# A nanobody against a Micrococcaceae Hpt domain-containing protein

The target, an Hpt domain-containing protein from Micrococcaceae (possibly a single domain of it): MSNSMSGTAPDGNGSHPPLNAAVMQPAAALQLPSGTLESGPAHLHMGTLRALAEELGDAAHVLRFLSTYLSMLPTRMGRIDVGLAAAEAEPSLEAVLSLKISSSMVGARVTERHCTAMEKMIRRDRLSDAIQALPALRRVTDQCYAARPHLLDRAAEALLAAAVHKAQAPRTLWDSGSRGL

The starting nanobody (VHH): AVQLQASGGGFVQPGGSLRLSCAASGFTSSIDIVGWFRQAPGKEREFVSAITWSSGSTYYADSVKGRFTISRDNSKNTVYLQMNSLRAEDTATYYCAAMEYEGRFYSKPLLYLYWGQGTQVTVSS

This is the structural model for those sequences.
Amino acid sequence: MSNSMSGTAPDGNGSHPPLNAAVMQPAAALQLPSGTLESGPAHLHMGTLRALAEELGDAAHVLRFLSTYLSMLPTRMGRIDVGLAAAEAEPSLEAVLSLKISSSMVGARVTERHCTAMEKMIRRDRLSDAIQALPALRRVTDQCYAARPHLLDRAAEALLAAAVHKAQAPRTLWDSGSRGL
Amino acid sequence: AVQLQASGGGFVQPGGSLRLSCAASGFTSSIDIVGWFRQAPGKEREFVSAITWSSGSTYYADSVKGRFTISRDNSKNTVYLQMNSLRAEDTATYYCAAMEYEGRFYSKPLLYLYWGQGTQVTVSS
């Protein structure tokens, strides 16, 4: 199996903060309480990311997908902003669903919940409520975006740990030659 | 897709030098890190060095610090590994690889998406 996945452009062209310091700095910049990162606005559900690795075939493809998701947050928020400012329900709903679905796929459950609430407001023709809810959604996605280096490192760590567990599991050869790696 | 072409291997005596090249083509704007790995017969692939594509930050395995220098030529989309003071234990097939995320796990081959063909380095009397 070749690694056939096409490259995705990195976000922001050269917006690469220092490696280990960047992991700490986004958390400090957001001033998140240390005990809430697992349940805070920037939390990613690692089980979801591990499941995505099973579907995509390896950790490298999951990290590319997650990196793309995080880098697109400002663009997706911008589409929601434009749709709501124009009072256009259908474009607003499409933009909210795009963010909701992609958030669900990477395990960004807080963002997904905010999108679900906003989706319901828009479907019930309550655009003014959706506009009032926008700052809370923006705050969550801004925190995720600021924490990109930390989130990517956390995901990489979890995926590497899962790969080590698989390699250490007892394994009986099931058939001839099928265990190429 | 990104394609990587490694070259520059050969035979040298201990204490000698070689310069490896890794030329990248395709959608190179997606690359965040280029790394060099090596594998001797019967051994696992091990990290040698890495460089960030945009900032030029460099990283080295302890076994090569002070002897190897990684660099990038922006105009040629090429990463170089200058290997000085070569030792017999540096004998291996050398691979370049590219990763589409920048983070602290730059030494883990599992996270590298694109791999070049190997180039042989042999250090022997």

The site is mostly helical, formed by target residues around Ala60–Arg64 and Leu152–Leu160, and the nanobody meets it with CDR3. Binder Tyr101, Phe105, Leu110 and Leu111 cover a largely nonpolar surface that includes target Leu63, Leu152, Ala156 and Leu160. Binder Lys108 also leans on Leu160, while binder Leu113 rests against target Ala60, His61 and Arg64. Salt bridges join binder Glu100 to target Arg64 and binder Arg104 to target Glu157.

Numbering is sequential along each chain and follows no antibody scheme. Each step mutates the baseline, the best design so far, and is compared with it. All structures and changes in binding are computed predictions, and none has been checked by measurement.

## CDR3 around Tyr101

Step 1, p.Glu102Trp, scores about level with the baseline and is not kept. Binder Glu102 has no stable partner, whereas the tryptophan reaches target Leu152. The pose shifts, however: binder Tyr101 leaves target Ala156, and binder Arg104 loses its backbone hydrogen bond to target Asp153. The gain and the losses may cancel.

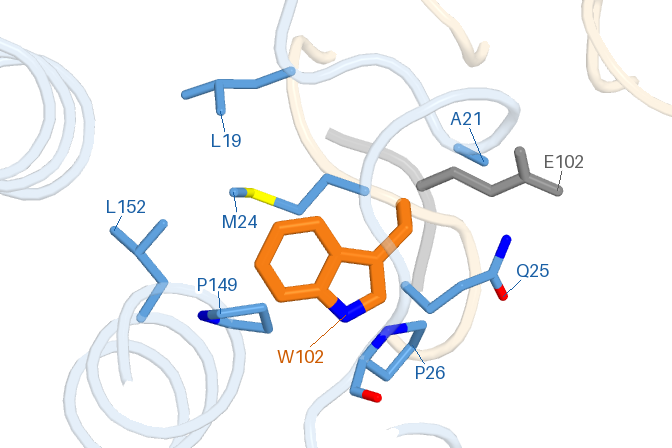
Binder p.Glu102Trp, with the old side chain in gray laid onto the new pose, the new one in orange, and target residues including Pro149 and Leu152 in blue. Dashes in these pictures mark polar contacts in a single prediction; only those that persist from model to model count as bonds in the text.

Step 2, p.Tyr101Met, is predicted to impair binding severely. The tyrosine lies against target Leu63, Leu152 and Ala156 and hydrogen-bonds to Asp153, while the variant cannot be placed reliably. Methionine is hydrophobic but has neither ring nor hydroxyl, which suggests that greasiness alone is insufficient here.

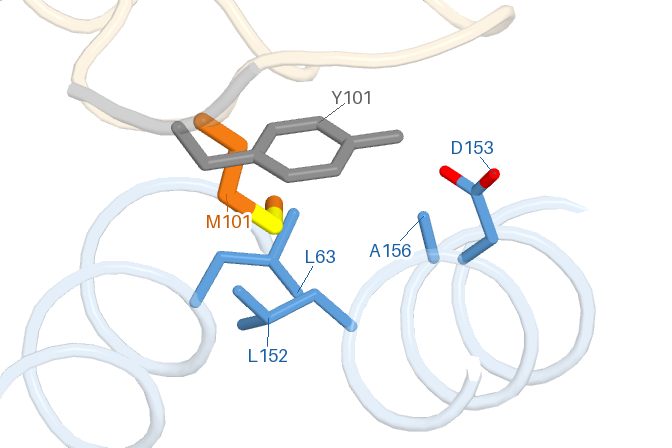
Binder p.Tyr101Met on the earlier pose, with target Leu63, Leu152, Asp153 and Ala156.

In step 3, p.Tyr101Val/p.Gly103Lys scores far below the baseline. No dependable pose emerges. Valine is probably too short to replace the tyrosine's contacts, and lysine adds bulk where glycine only grazes target Asp153, but their effects cannot be separated.

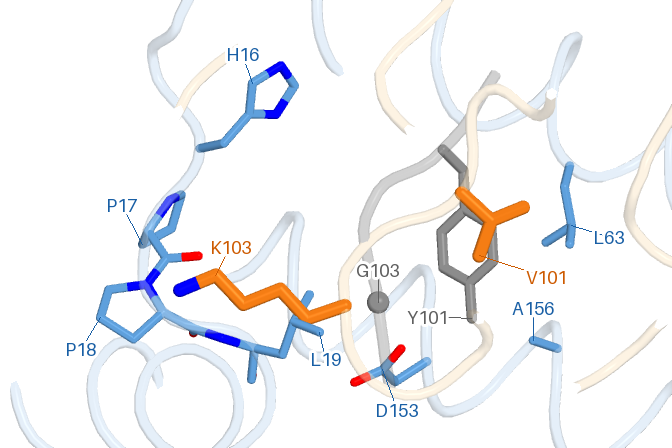
Binder p.Tyr101Val/p.Gly103Lys on the earlier pose, near target Leu19, Leu63, Asp153 and Ala156.

The pair p.Gly103Ala/p.Tyr114Arg, step 4, underperforms badly in silico. Binder Gly103 and Tyr114 merely brush target Asp153 and Arg64, respectively, and the variant has no trustworthy pose, so the contacts explain little. The loop may need glycine's flexibility, or the new arginine may repel Arg64.

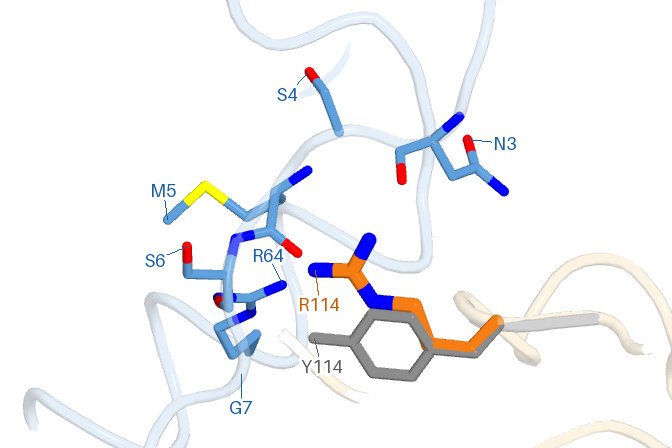
Binder p.Tyr114Arg on the earlier pose, with target Asn3 through Gly7 and Arg64.

Step 5 makes p.Glu100Asn/p.Gly103Pro, which scores below the baseline. Neutral asparagine cannot keep the glutamate's salt bridge to target Arg64, and proline restricts the backbone near target Asp153. Either could matter, and the pose is too uncertain to decide.

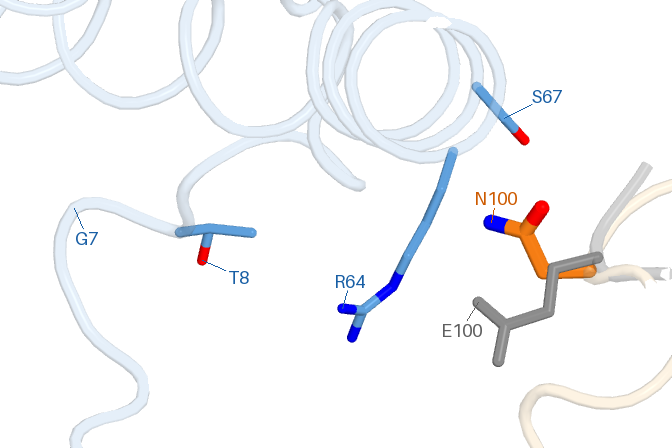
Binder p.Glu100Asn, with target Gly7, Thr8, Arg64 and Ser67.

## The CDR3 residues facing target Ala60 and Leu160

With p.Tyr106Val/p.Leu113Glu, step 6 is predicted to impair binding greatly. Binder Tyr106 has no lasting contact, whereas Leu113 sits on target Ala60, His61 and Arg64. Losing that packing is the more obvious suspect, although the variant gives no reliable structure to check.

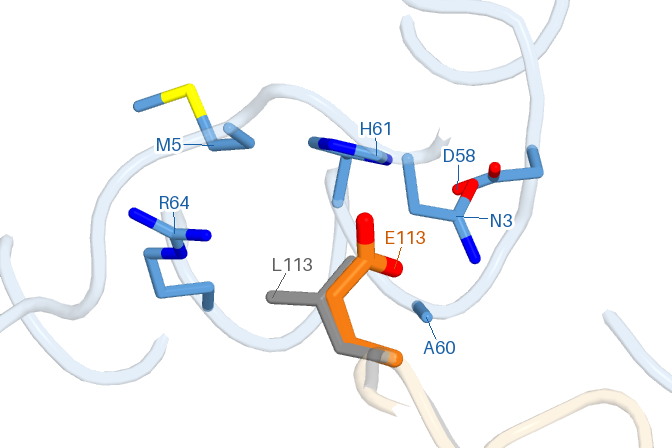
Binder p.Leu113Glu on the earlier pose, near target Asp58, Ala60, His61 and Arg64.

Step 7, p.Lys108Trp, scores far below the baseline. Lysine lies against target Leu160, presumably through its methylene groups. A rigid indole may not fit the same space, and the model finds no convincing placement for this variant.

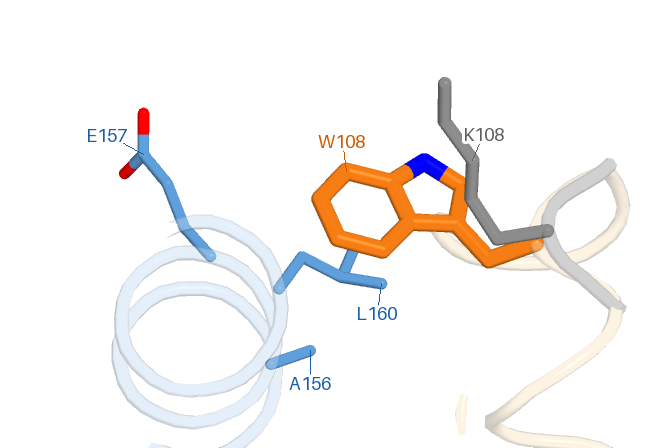
Binder p.Lys108Trp on the earlier pose, with target Ala156, Glu157 and Leu160.

In step 8, p.Leu113His underperforms by a wide margin in silico. Leucine's packing on target Ala60, His61 and Arg64 gives way to an ill-defined pose. A flat, polar imidazole seems a poor substitute for an aliphatic side chain on this helix face.

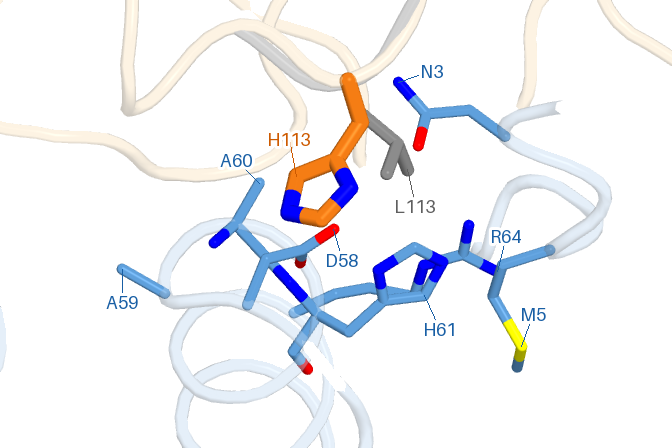
Binder p.Leu113His on the earlier pose, near target Ala60, His61 and Arg64.

Step 9 combines p.Phe105Asn/p.Leu113Asp and is predicted to impair binding sharply. Binder Phe105 covers target Ala156, Glu157 and Leu160, so together with Leu113 the nanobody gives up hydrophobic side chains facing both stretches of the site. The pose is unresolved, and neither mutation can take the blame alone.

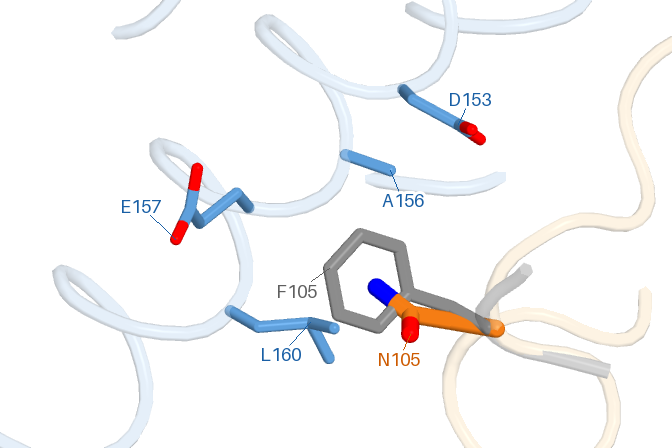
Binder p.Phe105Asn on the earlier pose, with target Asp153, Ala156, Glu157 and Leu160.

For p.Lys108Ile, step 10, predicted binding is essentially unchanged, so the baseline stands. The pose shifts, but isoleucine meets target Leu160 as lysine does. The positive charge therefore appears dispensable.

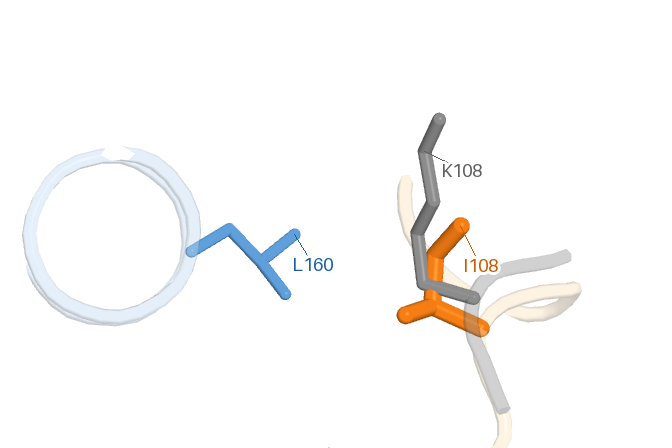
Binder p.Lys108Ile beside target Leu160.

Step 11, p.Leu113Glu alone, scores far below the baseline. No credible pose replaces the leucine's contacts with target Ala60, His61 and Arg64, and this mutation is enough to produce a loss like that of step 6. Although Arg64 might seem to invite an acid, the position apparently needs nonpolar packing.

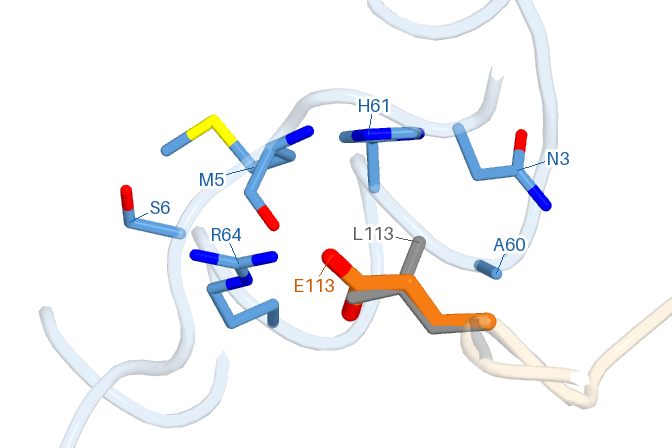
Binder p.Leu113Glu on the earlier pose, near target Met5, Ala60, His61 and Arg64.

## CDR1

Step 12, p.Ile33Met, outperforms the baseline in silico and is carried forward. Neither side chain makes a persistent contact with the target, so direct contacts do not explain the gain. The pose shifts, and binder Tyr101 now packs against target Asp153 as well as hydrogen-bonding to it. An indirect effect on how CDR3 sits is possible.

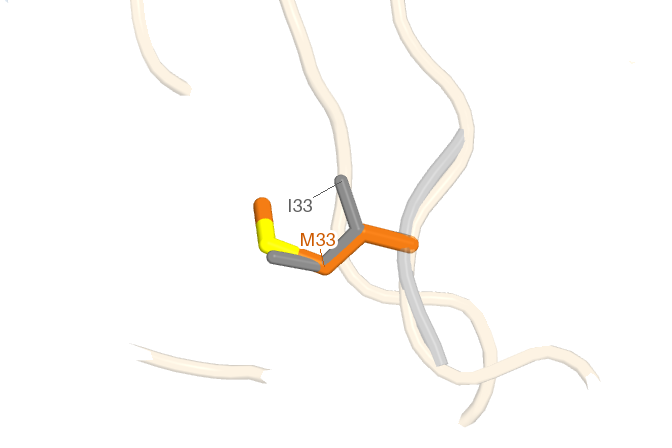
Binder p.Ile33Met, with the old binder laid onto the new pose and no target residue near enough to draw.

## CDR3 along target Leu152–Leu160

Made on the Met33 baseline, p.Tyr101Val/p.Tyr106Thr scores far below it in step 13. Valine removes the ring that meets target Leu63, Leu152, Asp153 and Ala156, and the complex cannot be modelled with confidence. Binder Tyr106 has no regular target partner, though its replacement could disturb the loop.

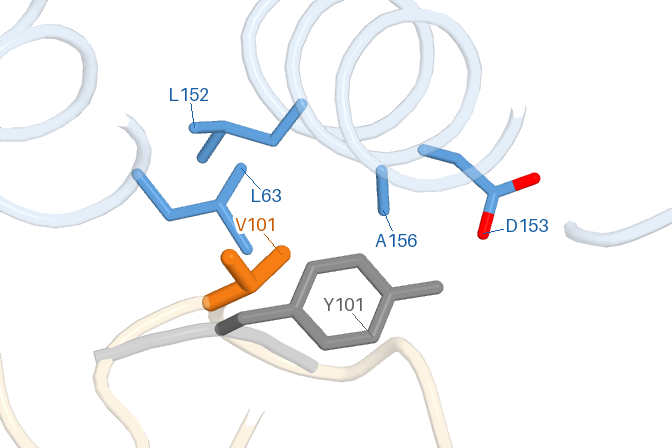
Binder p.Tyr101Val on the earlier pose, with target Leu63, Leu152, Asp153 and Ala156.

Step 14, p.Tyr101Leu/p.Leu113Thr, is predicted to impair binding heavily. Leucine cannot supply the tyrosine's hydrogen bond to target Asp153, and threonine offers less nonpolar surface to target Ala60, His61 and Arg64. Both may contribute, but the placement is again uncertain.

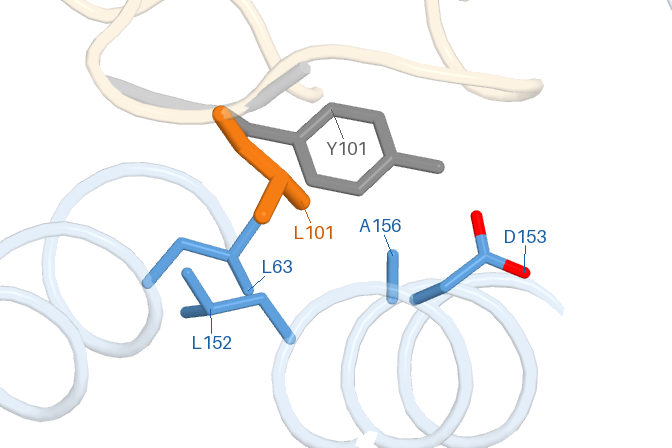
Binder p.Tyr101Leu on the earlier pose, with target Leu63, Leu152, Asp153 and Ala156.

In step 15, p.Lys108Leu strongly underperforms in silico. Lysine contacts target Leu160, while the variant has no settled pose. Since isoleucine is tolerated, albeit on the earlier baseline, neither size nor hydrophobicity accounts for this. Side-chain shape may matter, but the contacts leave the question open.

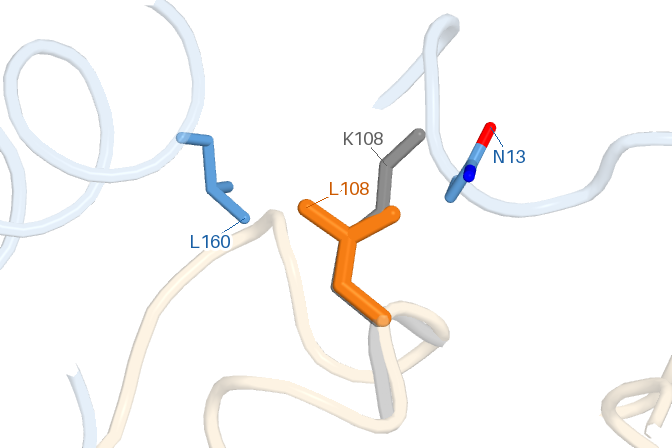
Binder p.Lys108Leu on the earlier pose, with target Asn13 and Leu160.

Step 16, p.Gly103Gln, scores below the baseline. Glycine skims target Leu19 and Asp153, whereas glutamine, in a different pose, lightly touches target His61, Phe65 and Thr68. This suggests that the original arrangement does not readily accept a side chain here, consistent with the paired mutations at this position.

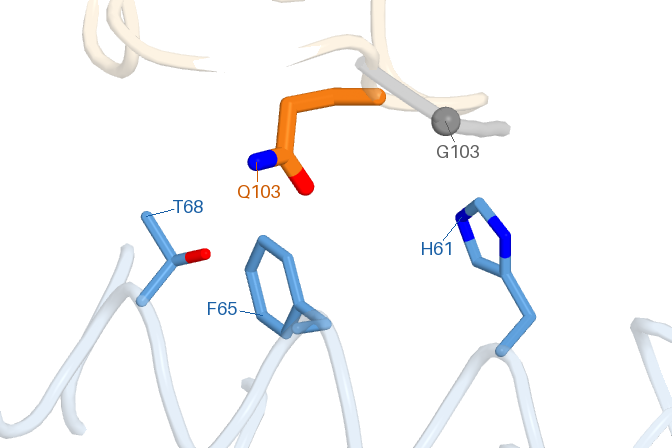
Binder p.Gly103Gln, with the old binder laid onto the new pose beside target His61, Phe65 and Thr68.

## CDR1 and the rim beyond target Leu160

Step 17, p.Asp32Ala/p.Leu110Lys, is predicted to improve binding, and both mutations join the baseline. Binder position 32 in CDR1 has no stable target contact before or after. In CDR3, leucine's packing on target Leu160 becomes glancing lysine contacts with target Ala59, Ala60, Leu160, Ala163 and Ala167, in a different pose. A flexible, charged residue may suit this rim, or removing the CDR1 charge may help indirectly; neither mutation is tested alone.

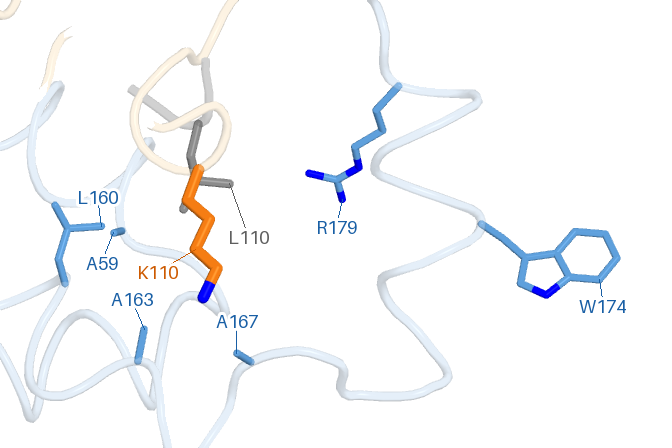
Binder p.Leu110Lys, near target Ala59, Leu160, Ala163 and Ala167.

In step 18, p.Lys110Tyr scores far below the new baseline. The lysine's light contacts around target Leu160 and Ala163 give way to an unreliable pose. Since both leucine and lysine are accommodated here, a broad, rigid ring may be the difficulty.

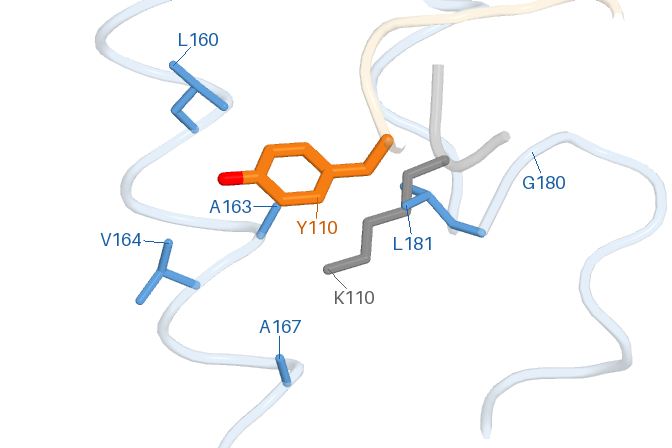
Binder p.Lys110Tyr, near target Leu160, Ala163, Val164 and Ala167.

## The whole interface

The best design overall carries p.Asp32Ala/p.Ile33Met/p.Leu110Lys: AVQLQASGGGFVQPGGSLRLSCAASGFTSSIAMVGWFRQAPGKEREFVSAITWSSGSTYYADSVKGRFTISRDNSKNTVYLQMNSLRAEDTATYYCAAMEYEGRFYSKPKLYLYWGQGTQVTVSS

It scores far above the start, with moderate confidence in its predicted interface. Most starting contacts persist. In addition, binder Arg104 now forms a salt bridge with target Asp153 as well as Glu157, and binder Tyr114 hydrogen-bonds to target Arg64.

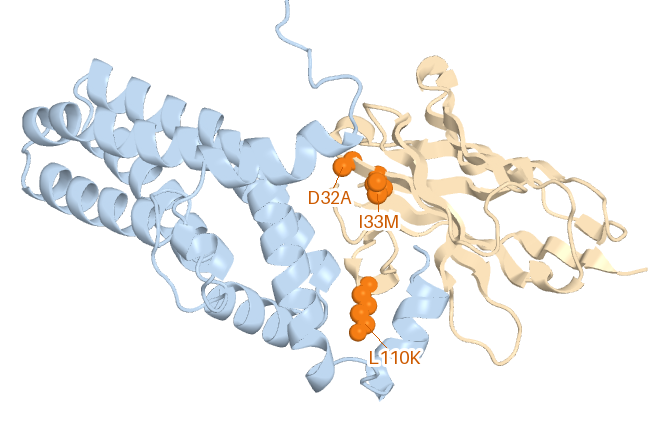
The final complex, with the target in pale blue, the binder in pale orange and the side chains that differ from the start as orange spheres.

The predictions favor a binder with tyrosine at 101, combining ring packing with a hydrogen bond to target Asp153, and leucine at 113 against target Ala60, His61 and Arg64. Single mutations support both choices, as well as glycine at 103. The models also retain hydrophobic Phe105 and Leu111 over target Leu160, acidic Glu100 opposite target Arg64, and basic Arg104 opposite target Asp153 and Glu157, although none of these is mutated alone.

Elsewhere on the binder, the predictions favor Met33 and the combination of Ala32 with Lys110, and they accept lysine or isoleucine at 108. They argue against aliphatic replacements at 101, polar or acidic residues at 113, tryptophan or leucine at 108, and tyrosine at 110.